# Design review: an antibody Fv against the Alistipes ribonuclease P protein component

The Fv covered a mixed surface on the ribonuclease P protein component from Alistipes: hydrophobic side chains from a helix and neighbouring strands, bordered by arginines and lysines. Every structure and effect reported here was computed by prediction, not measured.

Target sequence: MSQIEPATLPKSERLHSLAAVRRLFTDGDSGFVYPFRYNVFIESSTSPSVEVLFSVPKRNHKRANKRNLLRRRTKEAYRLNKSTLSAAAQAKGVSVDISFVYSTKEVLPYKTIANAVSKILAEIALRA

Starting design: VH: QVQLQQWGAGLLKPSETLSLTCAVYGGSFNWFLWSWIRQPPGKGLEWIGEIEVTGNTNYNPSLKSRVTISVDTSKNQFSLKLSSVTAADTAVYYCARIRASPYSGSPDNWGQGTLVTVSS VL: DVVMTQSPLSLPVTPGEPASISCRSSQSLLDDVGLNQLDWYLQKPGQSPQLLIYLALLRLSGVPDRFSGSGSGTDFTLKISRVEAEDVGVYYCMQSDEVPLTFGQGTKVEIK

Structure prediction before any mutation:
Amino acid sequence: MSQIEPATLPKSERLHSLAAVRRLFTDGDSGFVYPFRYNVFIESSTSPSVEVLFSVPKRNHKRANKRNLLRRRTKEAYRLNKSTLSAAAQAKGVSVDISFVYSTKEVLPYKTIANAVSKILAEIALRA
Amino acid sequence: QVQLQQWGAGLLKPSETLSLTCAVYGGSFNWFLWSWIRQPPGKGLEWIGEIEVTGNTNYNPSLKSRVTISVDTSKNQFSLKLSSVTAADTAVYYCARIRASPYSGSPDNWGQGTLVTVSS
Amino acid sequence: DVVMTQSPLSLPVTPGEPASISCRSSQSLLDDVGLNQLDWYLQKPGQSPQLLIYLALLRLSGVPDRFSGSGSGTDFTLKISRVEAEDVGVYYCMQSDEVPLTFGQGTKVEIK
């Protein structure tokens, strides 16, 4: 029996508390895979999960439509590539918080964004 | 812990180019943004601009035509050039690290400052 | 440019008493993800500025818990629950939502 589920990004997978943001930037690990700066925080959990934050700073992209476009590309790339990390988090009994910060003035194509997101997720899965 | 050390000429004549360098010790150079901020004597703080190791820059529009910030990743250094200085450019100049946050960044570590005086 | 307005500009305090500094921005500092791009800095006499509070609310590691930030949108407050002699200096708010990054005028806190 094939379990082909559509890739989704439900609200419960979105990073949403200031306590989580503080831990991510105080205690988390930092990384850089062009065009993203990312932070990751991993902790043991009885209810393993992966929560994500996607940011396109206004400092680099003044127009909201460009920021929304870049966020959508990043979210889609995450949605389509999250399965390996989600499986690792379940297997190891951990919760993973990730931030992706888009760090270029260029409006990069989906393929470039997706390659970077995939590489970041693979690096994080190895750390878990 | 990260430490920023800065140097450059402290006395200039009008029309000269201000040139300062900041060296970064004890931390990753690629993960942060690098910034220059100035403070005229007895006055408040003015952000000059910032650079990422990719060469991407943002400058204060009030200074943009005269400012160049550069990075040398082989030396973990970044620099400020401000051309055509006048007495209004007299200030303490700080280099700073900008902690990358999910949204923007906060200057979270500052150099000791360099007083630059522009005289006639 | 986003204008940052602090009040008061001068704040004489008695040690052990609370202090409060207001910062108002000319536009909302809430970013696309609902976080306020507002920092608080202290510049002690003869020193470089040091970060105290980021994202309006979060204390930097090592900052005493007598410092707290509050507010959202355009109105922000830094509170010191019990002022100590080492807290003297000039306090600045700063916005990092838009280029150029801009600071308030500063609030000089001194022991009276």

H: and L: mark the binder's heavy and light chains, and unprefixed residues belong to the target. Numbering is sequential along each chain. Each candidate was made from, and compared with, the best design so far, called the reference.

## H:p.Gly105Ser + L:p.Val99Trp

The pair H:p.Gly105Ser + L:p.Val99Trp was predicted to hurt binding. In CDR-L3, L:Trp99 still lay against Arg59 and added hydrogen bonds to its backbone and to Asn60. In CDR-H3, however, H:Ser105 lost the glycine's backbone hydrogen bond to Arg59, and the salt bridge from H:Glu50 to that arginine also disappeared. Two larger residues may have crowded Arg59, though neither was tested alone. The starting design remained the reference.

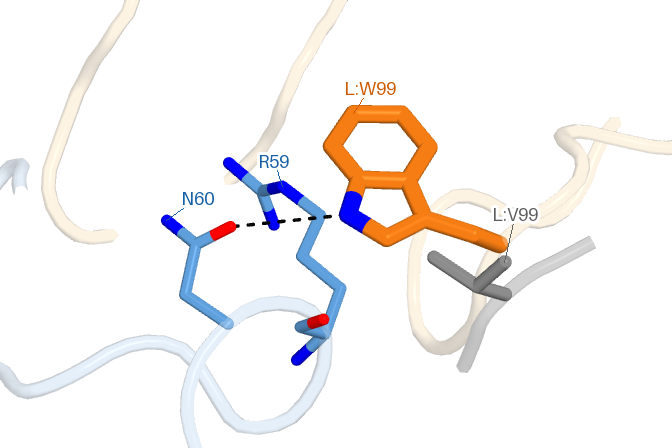
L:p.Val99Trp beside Arg59 and Asn60, with the old side chain gray, the new one orange and target residues blue. Here and below, any dashes link polar atoms that lie close in one sampled model; the description keeps to bonds found in a majority of the models.

## H:p.Leu33Asp + L:p.Asp32Lys

Modelled affinity following H:p.Leu33Asp + L:p.Asp32Lys turned out about unchanged. In CDR-H1, H:Asp33 replaced packing against Arg37 with a salt bridge, while H:Glu52 lost its own bridge to that residue. In CDR-L1, L:Lys32 gave up bridges to Arg67 and Arg71 and put a positive charge near Arg71. The binder shifted and H:Glu50 paired with Lys105, perhaps offsetting the losses. Neither mutation was kept.

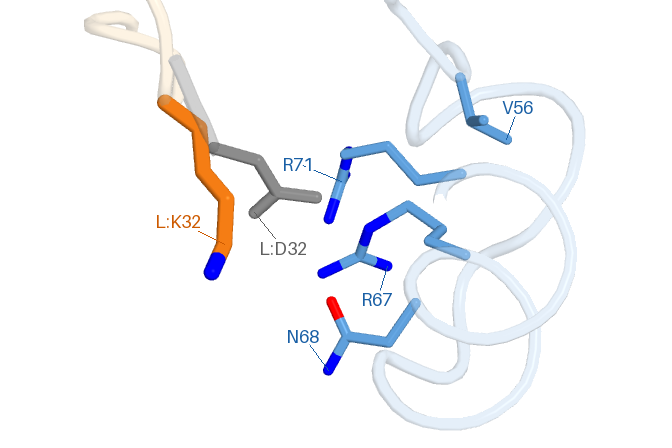
L:p.Asp32Lys with target residues Val56, Arg67, Asn68 and Arg71.

## H:p.Trp31Ile + L:p.Leu35Tyr

After H:p.Trp31Ile + L:p.Leu35Tyr, the binder showed a predicted gain in affinity over the reference. In CDR-H1, H:Ile31 kept the packing against Ser30 and Gly31 and the backbone hydrogen bond to Arg37, while shedding the tryptophan's other contacts. In CDR-L1, where leucine had only grazed Leu18, L:Tyr35 rested against Leu18, Val21 and Leu53. Covering this hydrophobic patch with a ring plausibly helped, but the two effects could not be separated. This candidate became the reference.

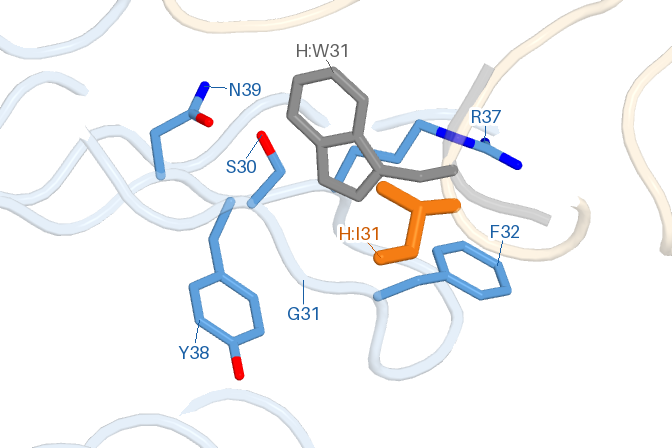
H:p.Trp31Ile among Ser30, Gly31, Arg37, Tyr38 and Asn39.

## L:p.Tyr35Phe + L:p.Leu57Ala

For L:p.Tyr35Phe + L:p.Leu57Ala, the prediction was no real change in binding. L:Phe35 retained Leu18 and Val21 and exchanged Leu53 for His16, suggesting that the hydroxyl was dispensable. In CDR-L2, L:Ala57 lost only a marginal contact with Leu18. The reference stood.

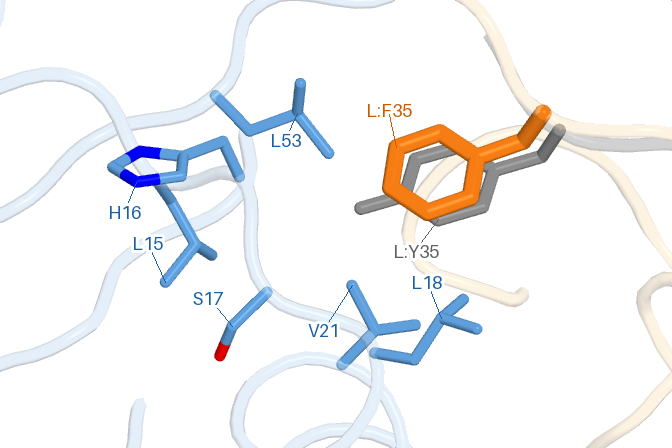
L:p.Tyr35Phe near His16, Leu18, Val21 and Leu53.

## H:p.Pro102Tyr + L:p.Arg59Tyr

The computed effect of H:p.Pro102Tyr + L:p.Arg59Tyr was neutral for binding. The CDR-H3 proline had touched Val21, Phe25 and Leu53; H:Tyr102 kept only Leu53 and added a backbone hydrogen bond to Ser55. In CDR-L2, L:Tyr59 turned a glancing contact with Arg22 into packing and a backbone hydrogen bond. Gains and losses may have cancelled, and the pair was dropped.

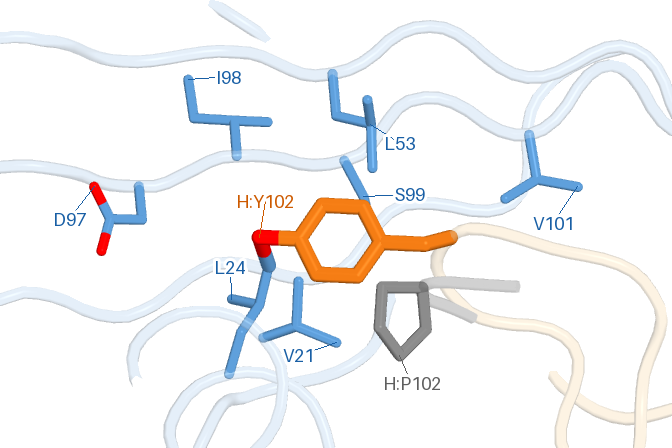
H:p.Pro102Tyr with Val21, Leu24, Leu53 and Ser99 of the target.

## H:p.Phe32Lys + H:p.Asn56Glu

The candidate carrying H:p.Phe32Lys + H:p.Asn56Glu was not predicted to change binding appreciably. H:Lys32, like the phenylalanine, hardly reached the target. In CDR-H2, H:Glu56 traded packing against Lys105 for hydrogen bonds to Thr104 and the Lys105 backbone. Meanwhile, H:Ile31 gained contact with Phe32 but lost its bond to Arg37. Neither mutation was carried forward.

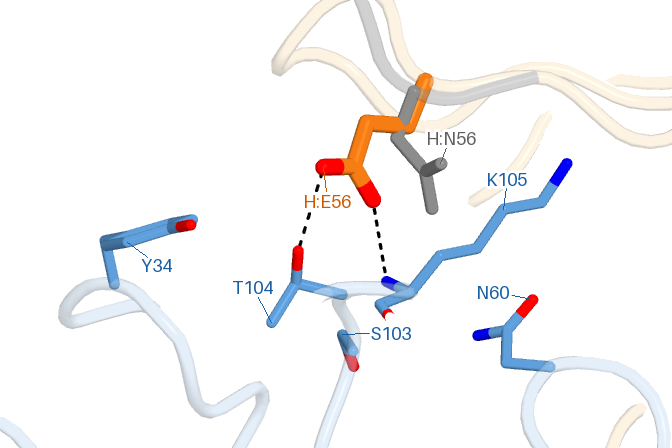
H:p.Asn56Glu beside Ser103, Thr104 and Lys105.

## L:p.Val33Asp

Predicted affinity following L:p.Val33Asp stayed about level. Both residues at this CDR-L1 position merely brushed Leu53 and Phe54, so the new charge probably had little to gain or disrupt. The reference kept its valine.

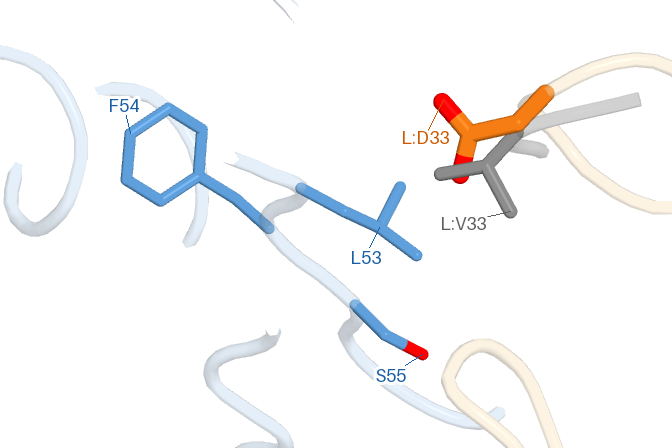
L:p.Val33Asp near Leu53, Phe54 and Ser55.

## H:p.Tyr103Lys

After H:p.Tyr103Lys, the binder showed a loss in computed affinity relative to the reference. The CDR-H3 tyrosine had made no consistent contact in that design. H:Lys103 gained packing and a backbone hydrogen bond with Ser55, but brought its positive charge close to Arg71. Repulsion likely outweighed the added contacts, and the mutation was discarded.

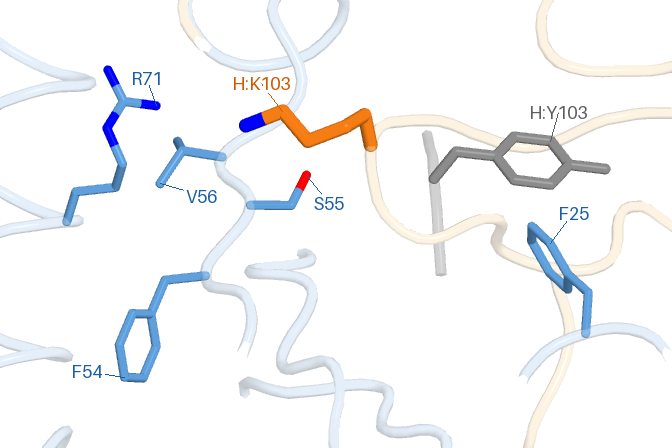
H:p.Tyr103Lys with Phe54, Ser55, Val56 and Arg71.

## H:p.Val53Ile + H:p.Thr54Ile

The prediction for H:p.Val53Ile + H:p.Thr54Ile was essentially unaltered binding. In CDR-H2, H:Ile53 stayed peripheral, while H:Ile54 kept the threonine's contact with Tyr34 and lost that with Phe32. The extra hydrophobic bulk apparently found nothing more to cover. The reference was retained.

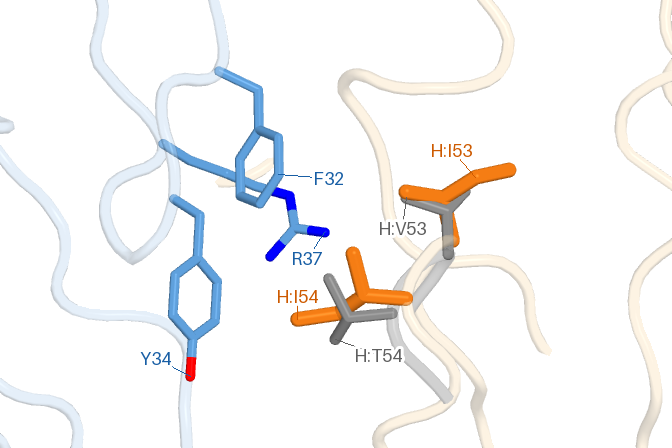
H:p.Val53Ile + H:p.Thr54Ile beside Phe32, Tyr34 and Arg37.

## L:p.Asp97Leu

The modelled effect of L:p.Asp97Leu on binding was neutral. In CDR-L3, L:Leu97 lost the salt bridge to Lys58 but still lay against it, and formed a hydrogen bond with Arg59, backbone to backbone. That salt bridge therefore seemed replaceable, although the aspartate stayed in the reference.

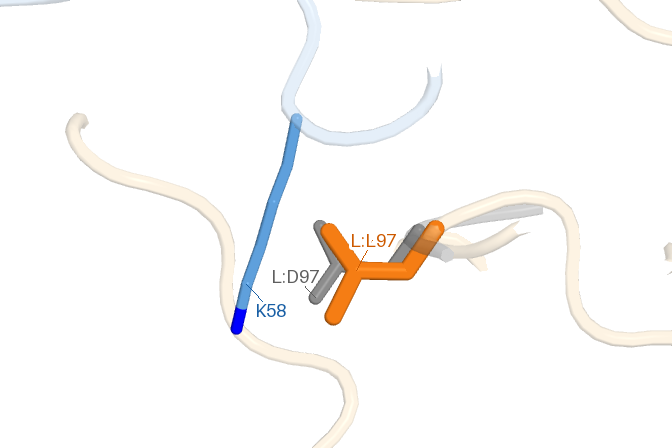
L:p.Asp97Leu next to Lys58.

## H:p.Ile98Val + H:p.Ser104Phe

Together, H:p.Ile98Val + H:p.Ser104Phe left predicted binding much as it was. In CDR-H3, H:Val98 remained at the fringe of Arg59, while H:Phe104 settled against Pro57 and Arg59, which the serine had scarcely reached. The contacts did not explain why this brought no benefit. Both mutations were set aside.

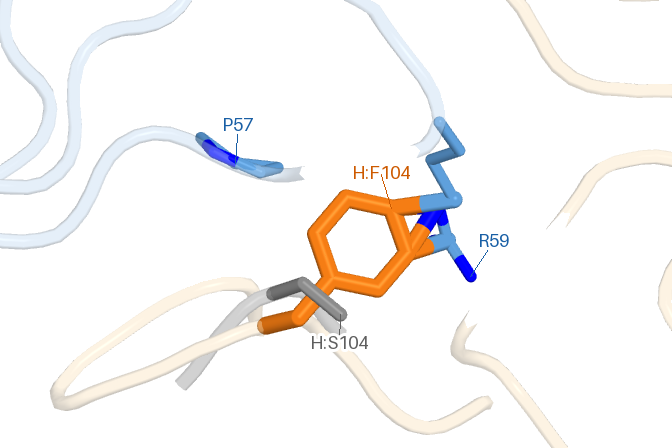
H:p.Ser104Phe with Pro57 and Arg59.

## H:p.Ile31Tyr + H:p.Asn58Thr

Expected affinity following H:p.Ile31Tyr + H:p.Asn58Thr came out lower. H:Tyr31 preserved the isoleucine's contacts, adding packing against Arg37 and a hydrogen bond to Asn39. In CDR-H2, H:Thr58 kept the bond to Lys105 but lost the one to Asn60, and H:Asn56 no longer packed against Lys105. Those losses may have mattered, but the tyrosine could not be excluded as a cause. The reference stood.

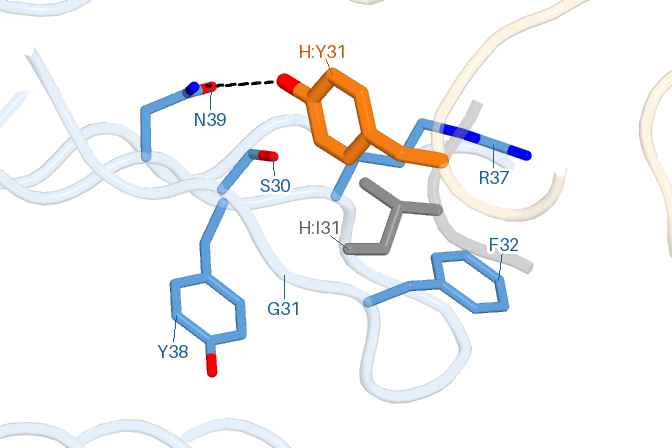
H:p.Ile31Tyr among Ser30, Gly31, Arg37 and Asn39.

## H:p.Pro102Ile

With H:p.Pro102Ile, the binder gained predicted affinity over the reference. Where proline had met Val21, Phe25 and Leu53, H:Ile102 met Leu24, Phe25 and Asn39. Its neighbour H:Ser101 gained a hydrogen bond to Ser30, and both H:Ser101 and H:Glu52 now packed against Arg37. Since tyrosine here had brought no gain in a paired candidate, the branched aliphatic shape seemed a likelier explanation than proline removal alone. This became the reference.

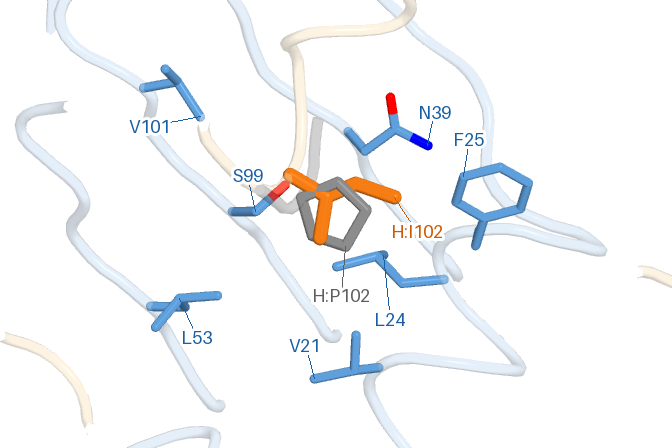
H:p.Pro102Ile with Val21, Leu24, Phe25, Asn39 and Leu53.

## H:p.Ile31Gln + L:p.Leu55Met

For H:p.Ile31Gln + L:p.Leu55Met, the prediction was reduced binding. H:Gln31 still covered Ser30 and Gly31 and bonded to the Ser30 backbone, but lost the backbone hydrogen bond to Arg37. In CDR-L2, L:Met55 made fuller contact with Val21. The recently gained contacts of H:Ser101 and H:Glu52 vanished, suggesting a looser fit around Arg37. Neither mutation was kept.

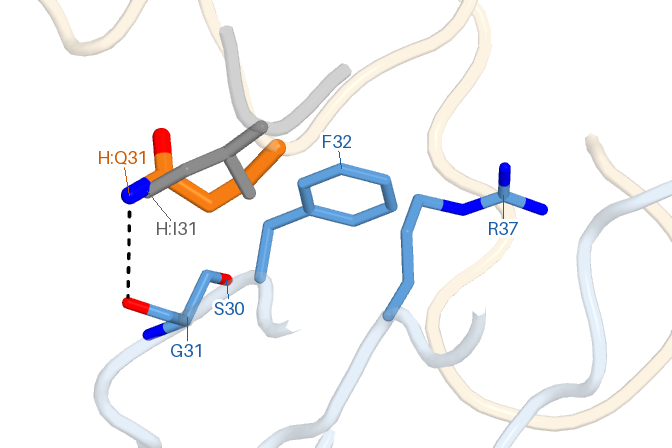
H:p.Ile31Gln beside Ser30, Gly31, Phe32 and Arg37.

## H:p.Glu52Asp + H:p.Arg99Gln

The computed effect of H:p.Glu52Asp + H:p.Arg99Gln was favorable for binding. In CDR-H2, the shorter H:Asp52 kept the Arg37 salt bridge without the packing. In CDR-H3, H:Gln99 stayed against Phe25 and hydrogen-bonded to Ser30 instead of the Phe25 backbone. H:Ser104 also gained a bond to Arg59, and H:Asp108 reached Phe25. Removing a positive charge may have suited this basic target, though neither mutation was isolated. Both were kept.

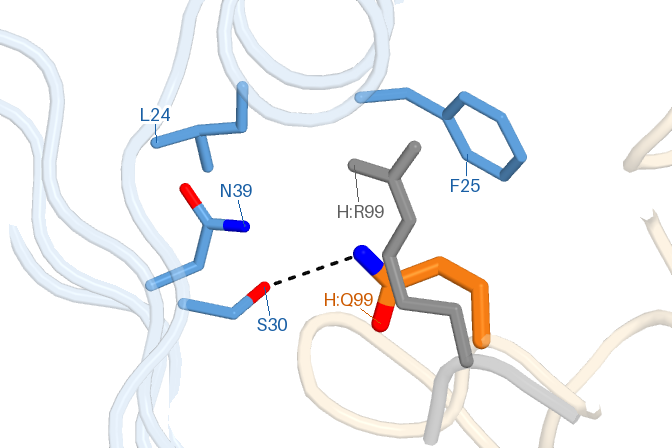
H:p.Arg99Gln with Leu24, Phe25, Ser30 and Asn39.

## The final design and what the predictions favored

The best design combined H:p.Trp31Ile + H:p.Glu52Asp + H:p.Arg99Gln + H:p.Pro102Ile + L:p.Leu35Tyr. It was predicted to bind far better than the start, with a confidently modelled interface.

Final sequence: VH: QVQLQQWGAGLLKPSETLSLTCAVYGGSFNIFLWSWIRQPPGKGLEWIGEIDVTGNTNYNPSLKSRVTISVDTSKNQFSLKLSSVTAADTAVYYCARIQASIYSGSPDNWGQGTLVTVSS VL: DVVMTQSPLSLPVTPGEPASISCRSSQSLLDDVGYNQLDWYLQKPGQSPQLLIYLALLRLSGVPDRFSGSGSGTDFTLKISRVEAEDVGVYYCMQSDEVPLTFGQGTKVEIK

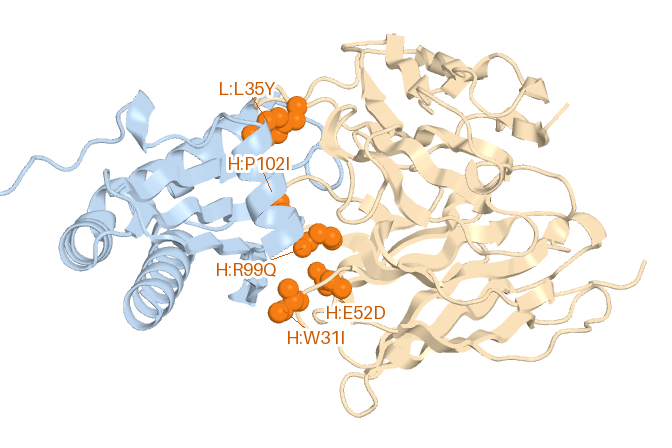
The whole final complex, with the target pale blue, the binder pale orange and side chains that differ from the start as orange spheres.

The predictions favored hydrophobic coverage of the target's helix and adjoining strands. H:Ile102 against Leu24 and Phe25 had the most direct support, while an aromatic ring such as L:Tyr35 appeared to suit Leu18 and Val21. Aliphatic H:Ile31 over Ser30 and Gly31, and neutral H:Gln99 beside Phe25, were supported only through paired mutations.

Around that core, the favored design met Arg37, Arg59 and Arg67 with the acids H:Asp52, H:Glu50 and L:Asp32, and bonded to Asn60 and Lys105 through H:Asn58, although not every salt bridge was essential. The predictions argued against lysine in place of H:Tyr103, near Arg71. More tentatively, they disfavored enlarging H:Gly105 and L:Val99 together around Arg59, or loosening several contacts with Arg37 for new ones elsewhere.